# Substitutions in a nanobody against TusA

The target is the sulfurtransferase TusA.

Target sequence: MSMQVAKTLDLKGLSCPLPIVKTAQAIKELASGQLIEALATDPGSVADFNAWCRSTGNELVEQTEQDGVFRFVIRKK

Starting nanobody, numbered sequentially along the chain: QVQLVESGGGLVQTGGSLRLSCAASGRTSSIYAAGWFRQAPGKEREFVSSIILSYDILFYANSVKGRFTISRDNAKNTVYLQMNSLKAEDTAVYYCAARDEKEGSVAAARYYEYWGQGTQVTVSS

A model of the two together, with the target as the first chain:
Amino acid sequence: MSMQVAKTLDLKGLSCPLPIVKTAQAIKELASGQLIEALATDPGSVADFNAWCRSTGNELVEQTEQDGVFRFVIRKK
Amino acid sequence: QVQLVESGGGLVQTGGSLRLSCAASGRTSSIYAAGWFRQAPGKEREFVSSIILSYDILFYANSVKGRFTISRDNAKNTVYLQMNSLKAEDTAVYYCAARDEKEGSVAAARYYEYWGQGTQVTVSS
């Protein structure tokens, strides 16, 4: 089963909580069930994205880290 | 120069509800985010919930998801924490916190400049 990301956000270099602010704004454009991918470098993004997904009901379907880049794949509720 | 005063703590039975209030005074127009932290005896202070005020973006710790709700009343410069389905592990001193600083994780206590004195919440069976 393949996952298709509807939108990818390049949030590298942005300080927390700006990655969340921009993701929250962008996800409004998606339909329920669609995926958004966020790429961030501030380590605080891990806590912020997890806490934000709990508040919205958006599902954090993937969270990985490679070479200092945190990748979040979030399904819009 | 921001002062925060918590209220609404108390003793409640398991499964019960409480609503905490945090009234802000002083130079409140500069506050970027506000939230709640708690500390139980012998434990480190932990994040509970926060809100970025201008965007109405809410954040919850995993331990309170689905049971607690943060909200605010801008006209009263007050932030609330509605706590439902309380458990013994929710027993702690609850602190309201606020920050002018825009940079830093909203879940990390070190980025909050202003703190209330705390209100005790005790959940008994």

No experiment stands behind these structures or binding outcomes; all are predictions.

## Variant 1

The binder substitutions are Leu58 to His in CDR2 and Glu103 to Gln in CDR3. Leu58's backbone hydrogen-bonds to target Ser55, and Glu103 rests against target Ser15. This variant is predicted to bind about as strongly as the starting design, which remains the template, the best design so far. Both contacts persist, plausibly because neither needs a particular side chain.

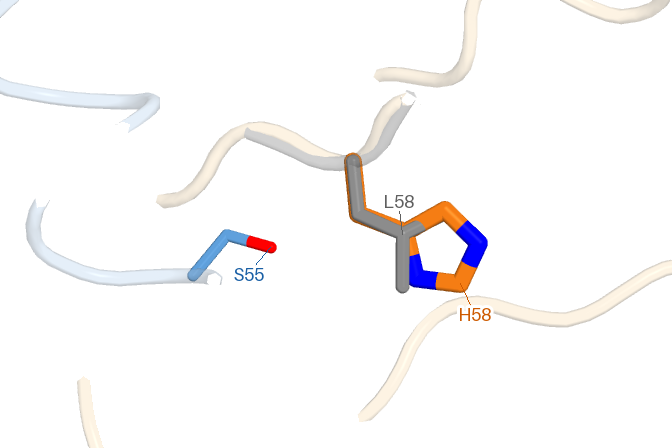
Leu58 to His beside target Ser55, with the old side chain gray, the new one orange and the target blue. These views use one predicted model apiece and draw its polar contacts as dashes; a bond that most other predictions lack is treated as absent in the text.

## Variant 2

Leu58 to Asp accompanies Ser105 to Lys in CDR3, where the serine hydrogen-bonds to target Asp48. With both in place, the binder is predicted to underperform the template badly. No reliable pose emerges, so the nearby acid evidently does not guarantee that lysine will fit.

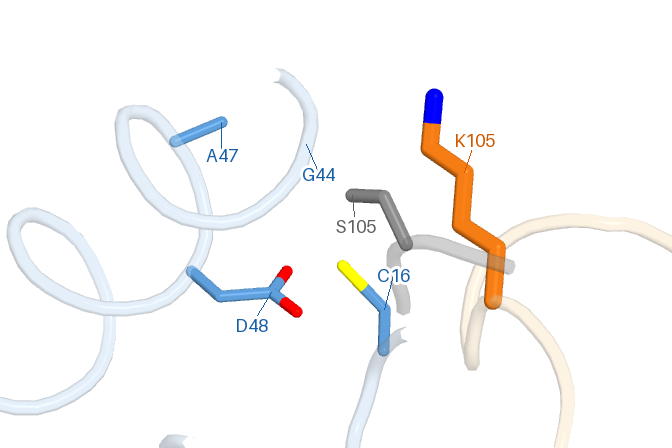
Ser105 to Lys near target Gly44 and Asp48.

## Variant 3

Ile52 to Gly and Phe59 to Glu, both in CDR2, join Ser105 to Arg. Ile52 touches target Pro17, while Phe59 lies against target Ile20, Asp48, Ala51 and Trp52. Predicted affinity drops steeply, and the binder's placement is uncertain. Putting a carboxylate on a largely hydrophobic patch beside an aspartate is one likely cost.

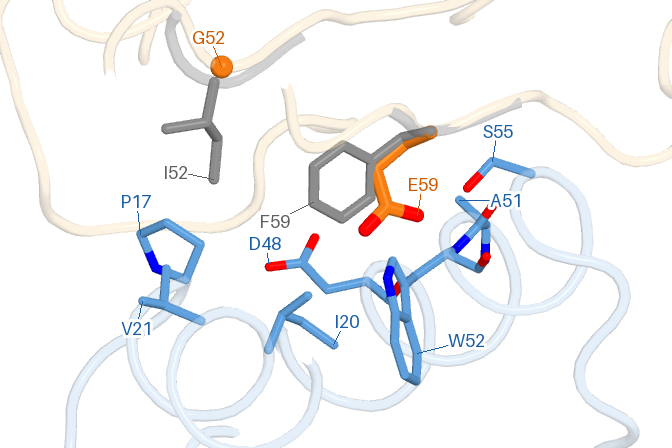
Phe59 to Glu and Ile52 to Gly, overlaid on the template's pose near target Pro17, Ile20 and Trp52.

## Variant 4

Phe59 to Tyr comes with Gly104 to Lys in CDR3, where glycine shares a backbone-to-backbone hydrogen bond with target Cys16. The pair appears strongly unfavorable to modelled binding. No dependable complex results; burying a hydroxyl or crowding the backbone contact could each be responsible.

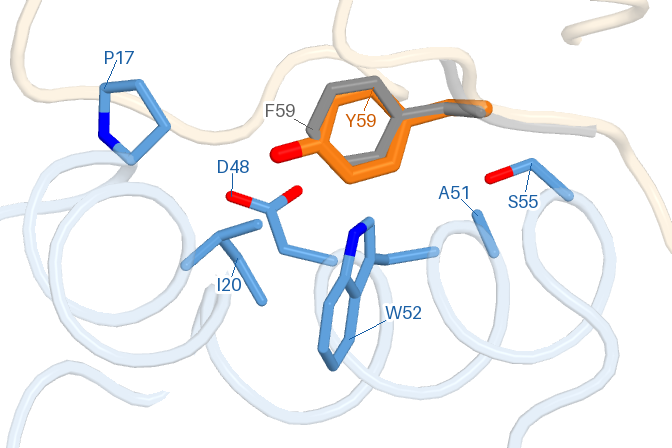
Phe59 to Tyr, overlaid on the template's pose near target Ile20, Asp48 and Trp52.

## Variant 5

Tyr32 to Leu in CDR1 and Val106 to Tyr in CDR3 replace two residues touching target Pro17. Val106's backbone also bonds to target Asp48. Together they are a large loss for predicted binding. The pose is unresolved, perhaps because tyrosine overfills the valine's space.

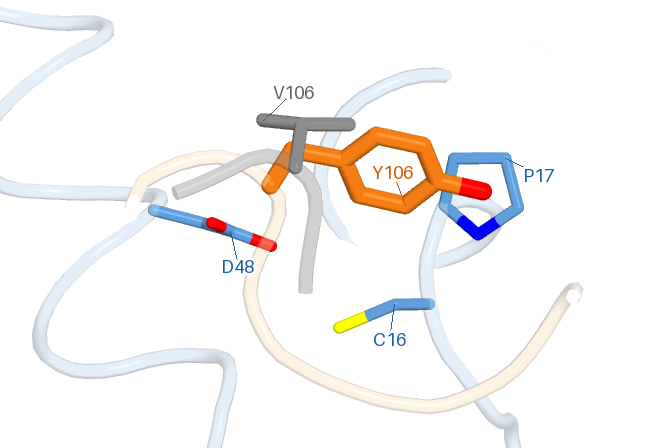
Val106 to Tyr near target Cys16, Pro17 and Asp48.

## Variant 6

Gly104 to Ala is paired with Ala107 to Trp, at a CDR3 position that grazes target Ala47 and Asp48. This binder is expected to bind far more weakly than the template. It has no trustworthy pose, and either enlargement might hold the loop off the target.

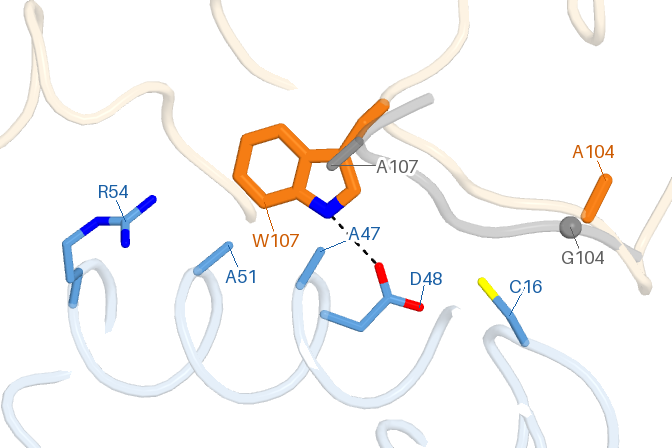
Ala107 to Trp and Gly104 to Ala near target Cys16, Ala47 and Asp48.

## Variant 7

Tyr55 to Trp alters a CDR2 contact with target Val21, and Ser105 to Asp alters a partner of target Asp48. With these in place, the binder falls far below the template in predicted binding. Its position is uncertain, though repulsion between the two aspartates is a reasonable suspect.

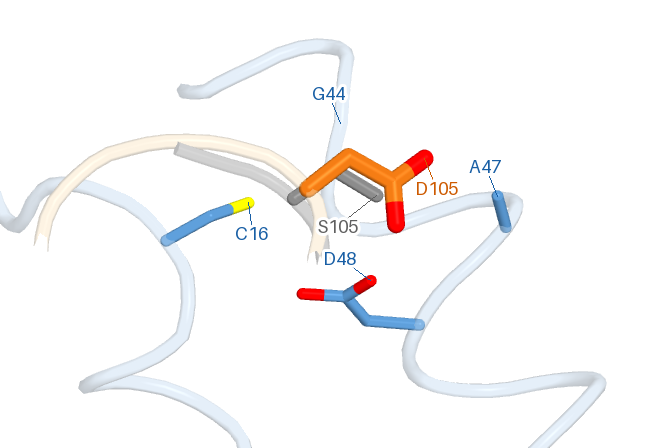
Ser105 to Asp, overlaid on the template's pose near target Gly44 and Asp48.

## Variant 8

Lys102 to Trp and Glu103 to His change CDR3 neighbors. Lys102 only brushes target Cys16 and Pro17, while Glu103 contacts target Ser15. Where these substitutions are made, predicted affinity climbs, and this variant becomes the template.

Trp102 covers target Pro17, Leu18 and Val21, His103 merely grazes target Cys16, and Ser105 gains contact with target Gly44. The indole's burial of hydrophobic surface may help, although neither substitution is tested alone.

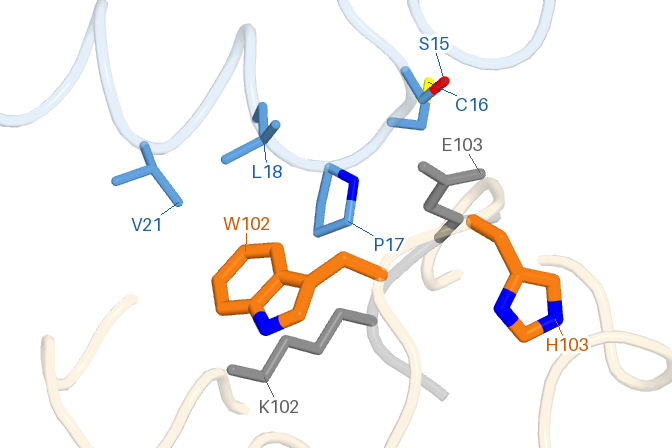
Lys102 to Trp and Glu103 to His near target Cys16, Pro17, Leu18 and Val21.

## Variant 9

Ile57 to Tyr changes a CDR2 residue lying against target Val21 and Ala24, and Val106 to Ile enlarges the contact with target Pro17. The combination seems highly unfavorable to computed binding. No clear pose remains, possibly because one or both sites lack spare room.

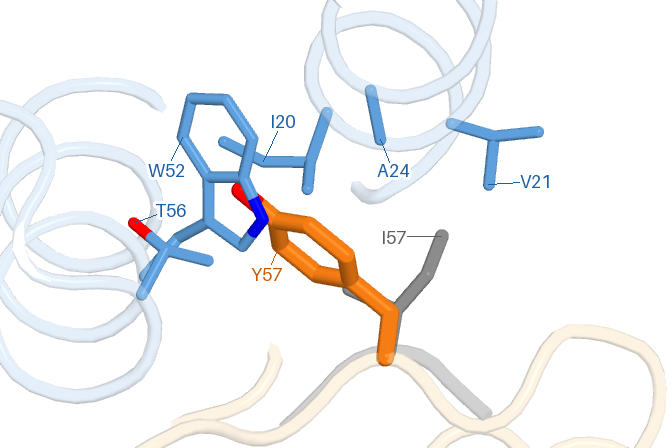
Ile57 to Tyr, overlaid on the template's pose near target Val21 and Ala24.

## Variant 10

Leu58 to Phe and Gly104 to Trp put rings on residues whose backbones bond to target Ser55 and Cys16, respectively. This is a heavy loss for predicted binding, with no reliable placement. The CDR3 loop may depend on glycine's small size or its unusual backbone freedom.

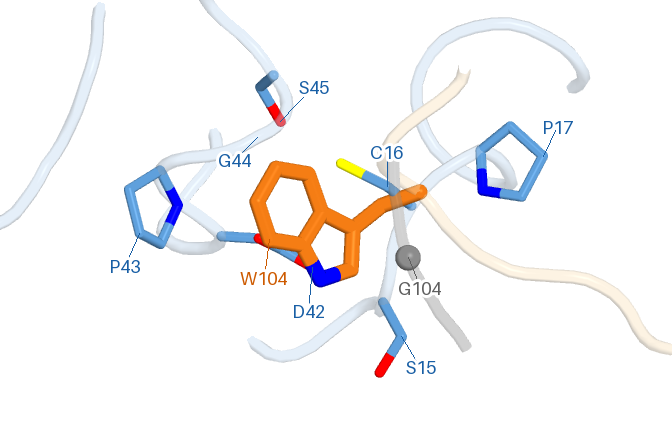
Gly104 to Trp, overlaid on the template's pose near target Cys16, Asp42 and Gly44.

## Variant 11

Tyr32 to Val, Gly104 to Tyr and Val106 to Leu all alter contacts with the target loop carrying Cys16 and Pro17. This binder is predicted to bind much more weakly than the template. Without a credible pose, the contacts cannot show which change matters.

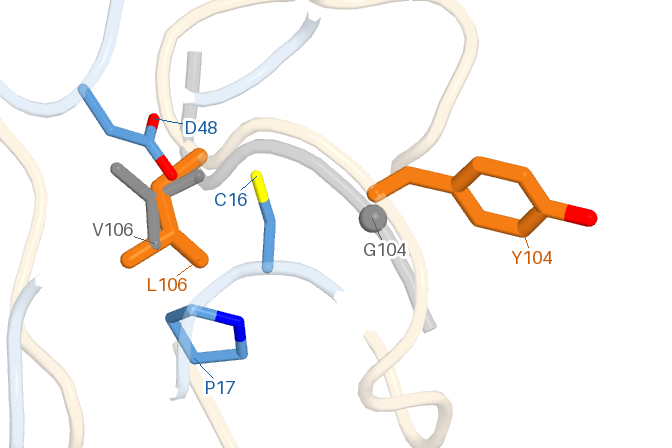
Val106 to Leu and Gly104 to Tyr near target Cys16, Pro17 and Asp48.

## Variant 12

Ile57 to Glu, Gly104 to Arg and Ser105 to Tyr replace partners of target Val21, Cys16 and Asp48, respectively. With all three, the binder is computed to underperform the template severely. The pose is undetermined; a charge facing a hydrophobic helix surface and the loss of glycine are both plausible causes.

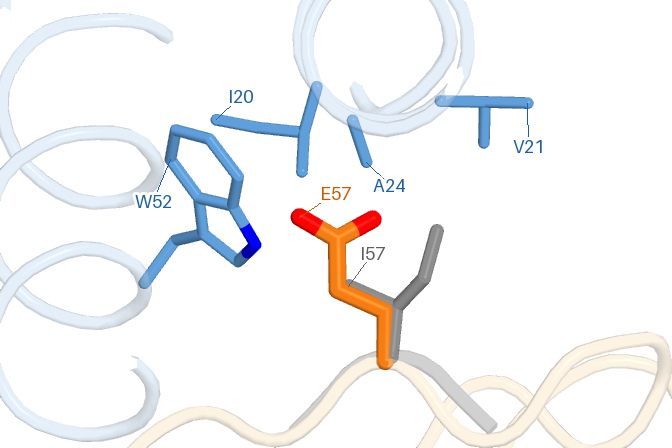
Ile57 to Glu, overlaid on the template's pose near target Ile20, Val21 and Ala24.

## Variant 13

Ala33 to Val changes a CDR1 residue with no consistent target contact, and Ile52 to Leu reshapes one touching target Pro17. Predicted affinity rises, and both enter the template.

Leu52 keeps that contact and Val33 still makes none steadily, while Tyr32 loses target Pro17 and Ile57 loses target Ala24. These contacts do not explain the gain.

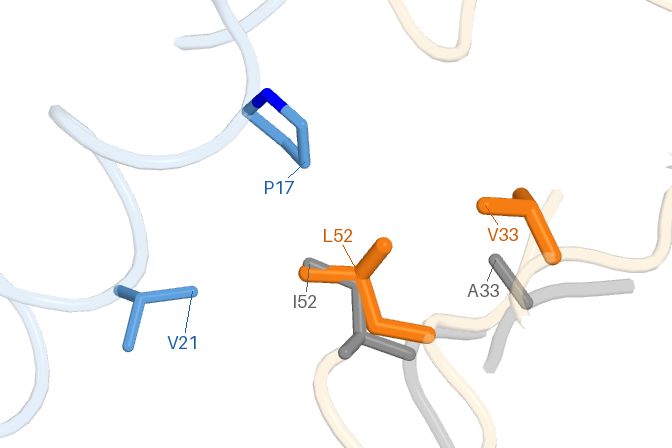
Ile52 to Leu and Ala33 to Val, with target Pro17 and Val21.

## Variant 14

Tyr55 to Asp and Val106 to Ser replace side chains resting on target Val21 and Pro17, respectively. The pair looks very unfavorable to predicted binding. Asp55 scarcely reaches target Val21, and Ser106 keeps its backbone bond to target Asp48 but leaves the proline. Small polar groups probably cover these nonpolar surfaces poorly.

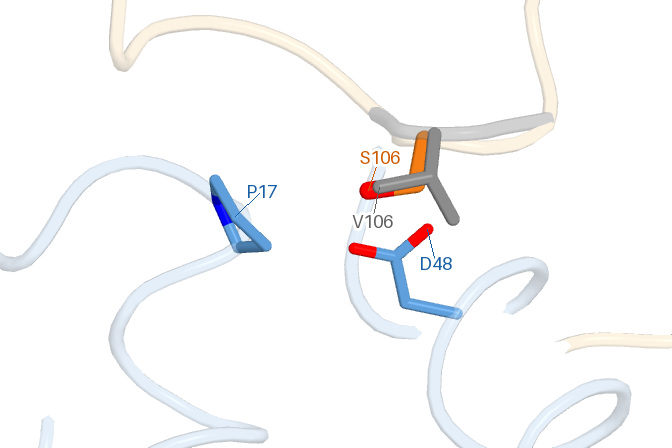
Val106 to Ser near target Pro17 and Asp48.

## Variant 15

Ile57 to Val, Leu58 to Ile and Val106 to Ala alter partners of target Val21, Ser55 and Pro17, respectively. The set is a major loss for modelled binding.

Val57 only skims the target, Ala106 loses the proline, and Ser105 leaves target Gly44. The backbone bonds survive and Ile58 adds packing against target Ser55, suggesting that the two shortened side chains leave costly gaps.

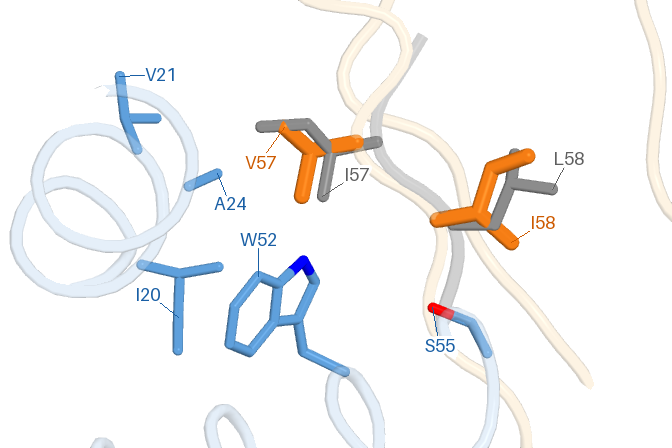
Leu58 to Ile and Ile57 to Val near target Val21, Ala24 and Ser55.

## Variant 16

This variant combines Ile57 to Leu, Trp102 to Lys and Ala107 to Val. In the template, Ile57 touches target Val21, Trp102 touches target Pro17, and Ala107 grazes target Ala47 and Asp48. The variant is predicted to bind more strongly and becomes the template.

Leu57 spans target Ile20, Val21 and Ala24, Val107 settles against target Ala47, and Tyr32 regains target Pro17. Lys102 makes only glancing contact, so improved aliphatic fit probably outweighs anything lost with the tryptophan.

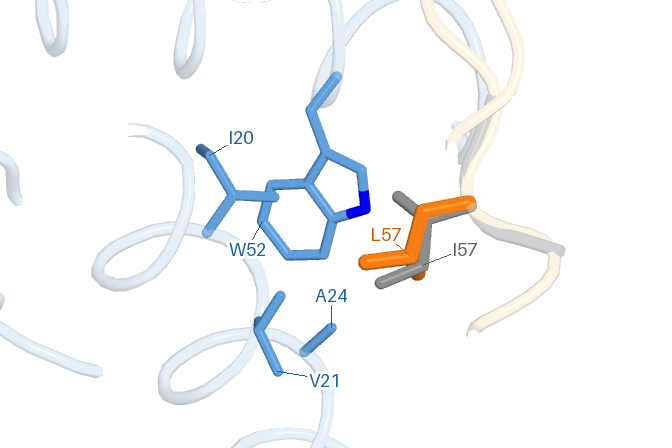
Ile57 to Leu near target Ile20, Val21 and Ala24.

## Variant 17

Tyr32 to Phe, Leu58 to Ala and Ser105 to Trp change partners of target Pro17, Ser55 and Asp48, respectively. With these in place, the binder is predicted to underperform the template.

Phe32 and Ala58 preserve their contacts. Trp105 bonds instead to target Asp42 and lies over target Pro43 and Gly44, while Phe59, Val106 and Val107 gain contacts with target Asp48. Bulk can therefore fit at 105, but the additions may not repay the serine's lost hydrogen bond.

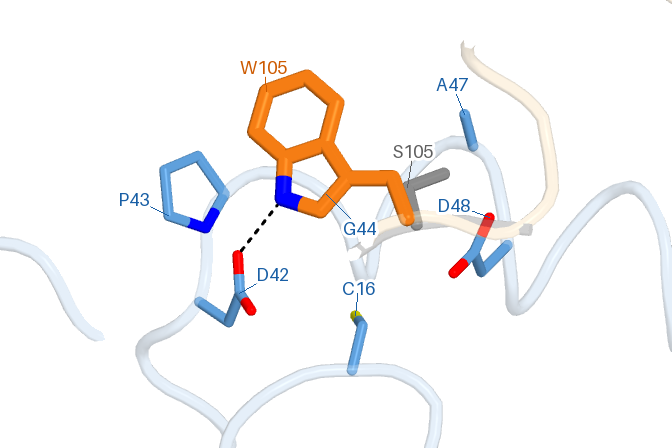
Ser105 to Trp near target Asp42, Pro43, Gly44 and Asp48.

## Variant 18

Leu58 to Asn changes the residue bonded to target Ser55, and Val107 to Trp enlarges the one against target Ala47. Predicted affinity falls sharply, and no dependable pose remains. Both variants carrying Trp107 behave this way, suggesting too little room beside the target helix.

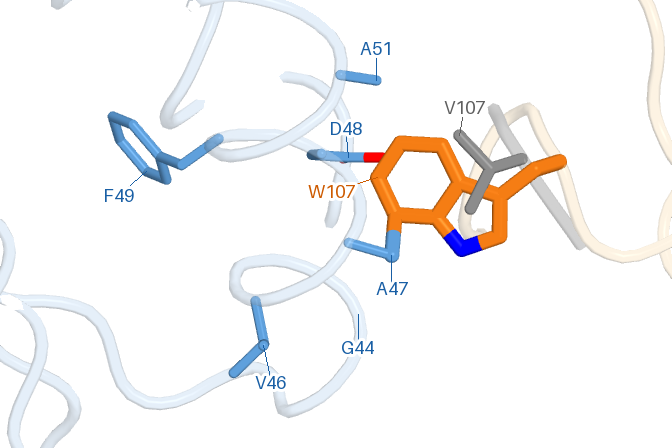
Val107 to Trp near target Ala47, Asp48 and Ala51.

## What TusA wants from a binder

The best design is variant 16, predicted to bind far better than the start. It carries Ala33 to Val, Ile52 to Leu, Ile57 to Leu, Glu103 to His and Ala107 to Val.

Final sequence: QVQLVESGGGLVQTGGSLRLSCAASGRTSSIYVAGWFRQAPGKEREFVSSILLSYDLLFYANSVKGRFTISRDNAKNTVYLQMNSLKAEDTAVYYCAARDEKHGSVVAARYYEYWGQGTQVTVSS

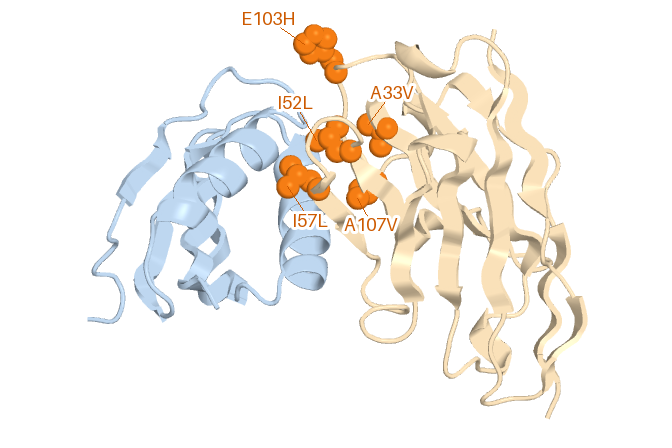
The final complex, with the target pale blue, the binder pale orange and side chains differing from the start as orange spheres.

The predictions favor closely fitted hydrophobic side chains. Binder Tyr32, Leu52 and Val106 surround target Pro17, while Tyr55 and Leu57 cover the target helix around Val21. Binder Phe59 meets target Ile20, Ala51 and Trp52, and Val107 meets target Ala47.

They also favor keeping the hydrogen bonds: Gly104 with target Cys16, Ser105 and the Val106 backbone with target Asp48, and the backbone at position 58, where the side chain seems less critical, with target Ser55. In the binder's framework, never varied here, Tyr60's backbone bonds to target Ala51 and Arg54, and Asn62 and Lys65 touch that arginine.

Because substitutions always come in groups, warnings about single positions are inferences. The predictions disfavor replacing Gly104 or Val106, putting charge at 55, 57, 59 or 105, and placing large rings at 57 or 107.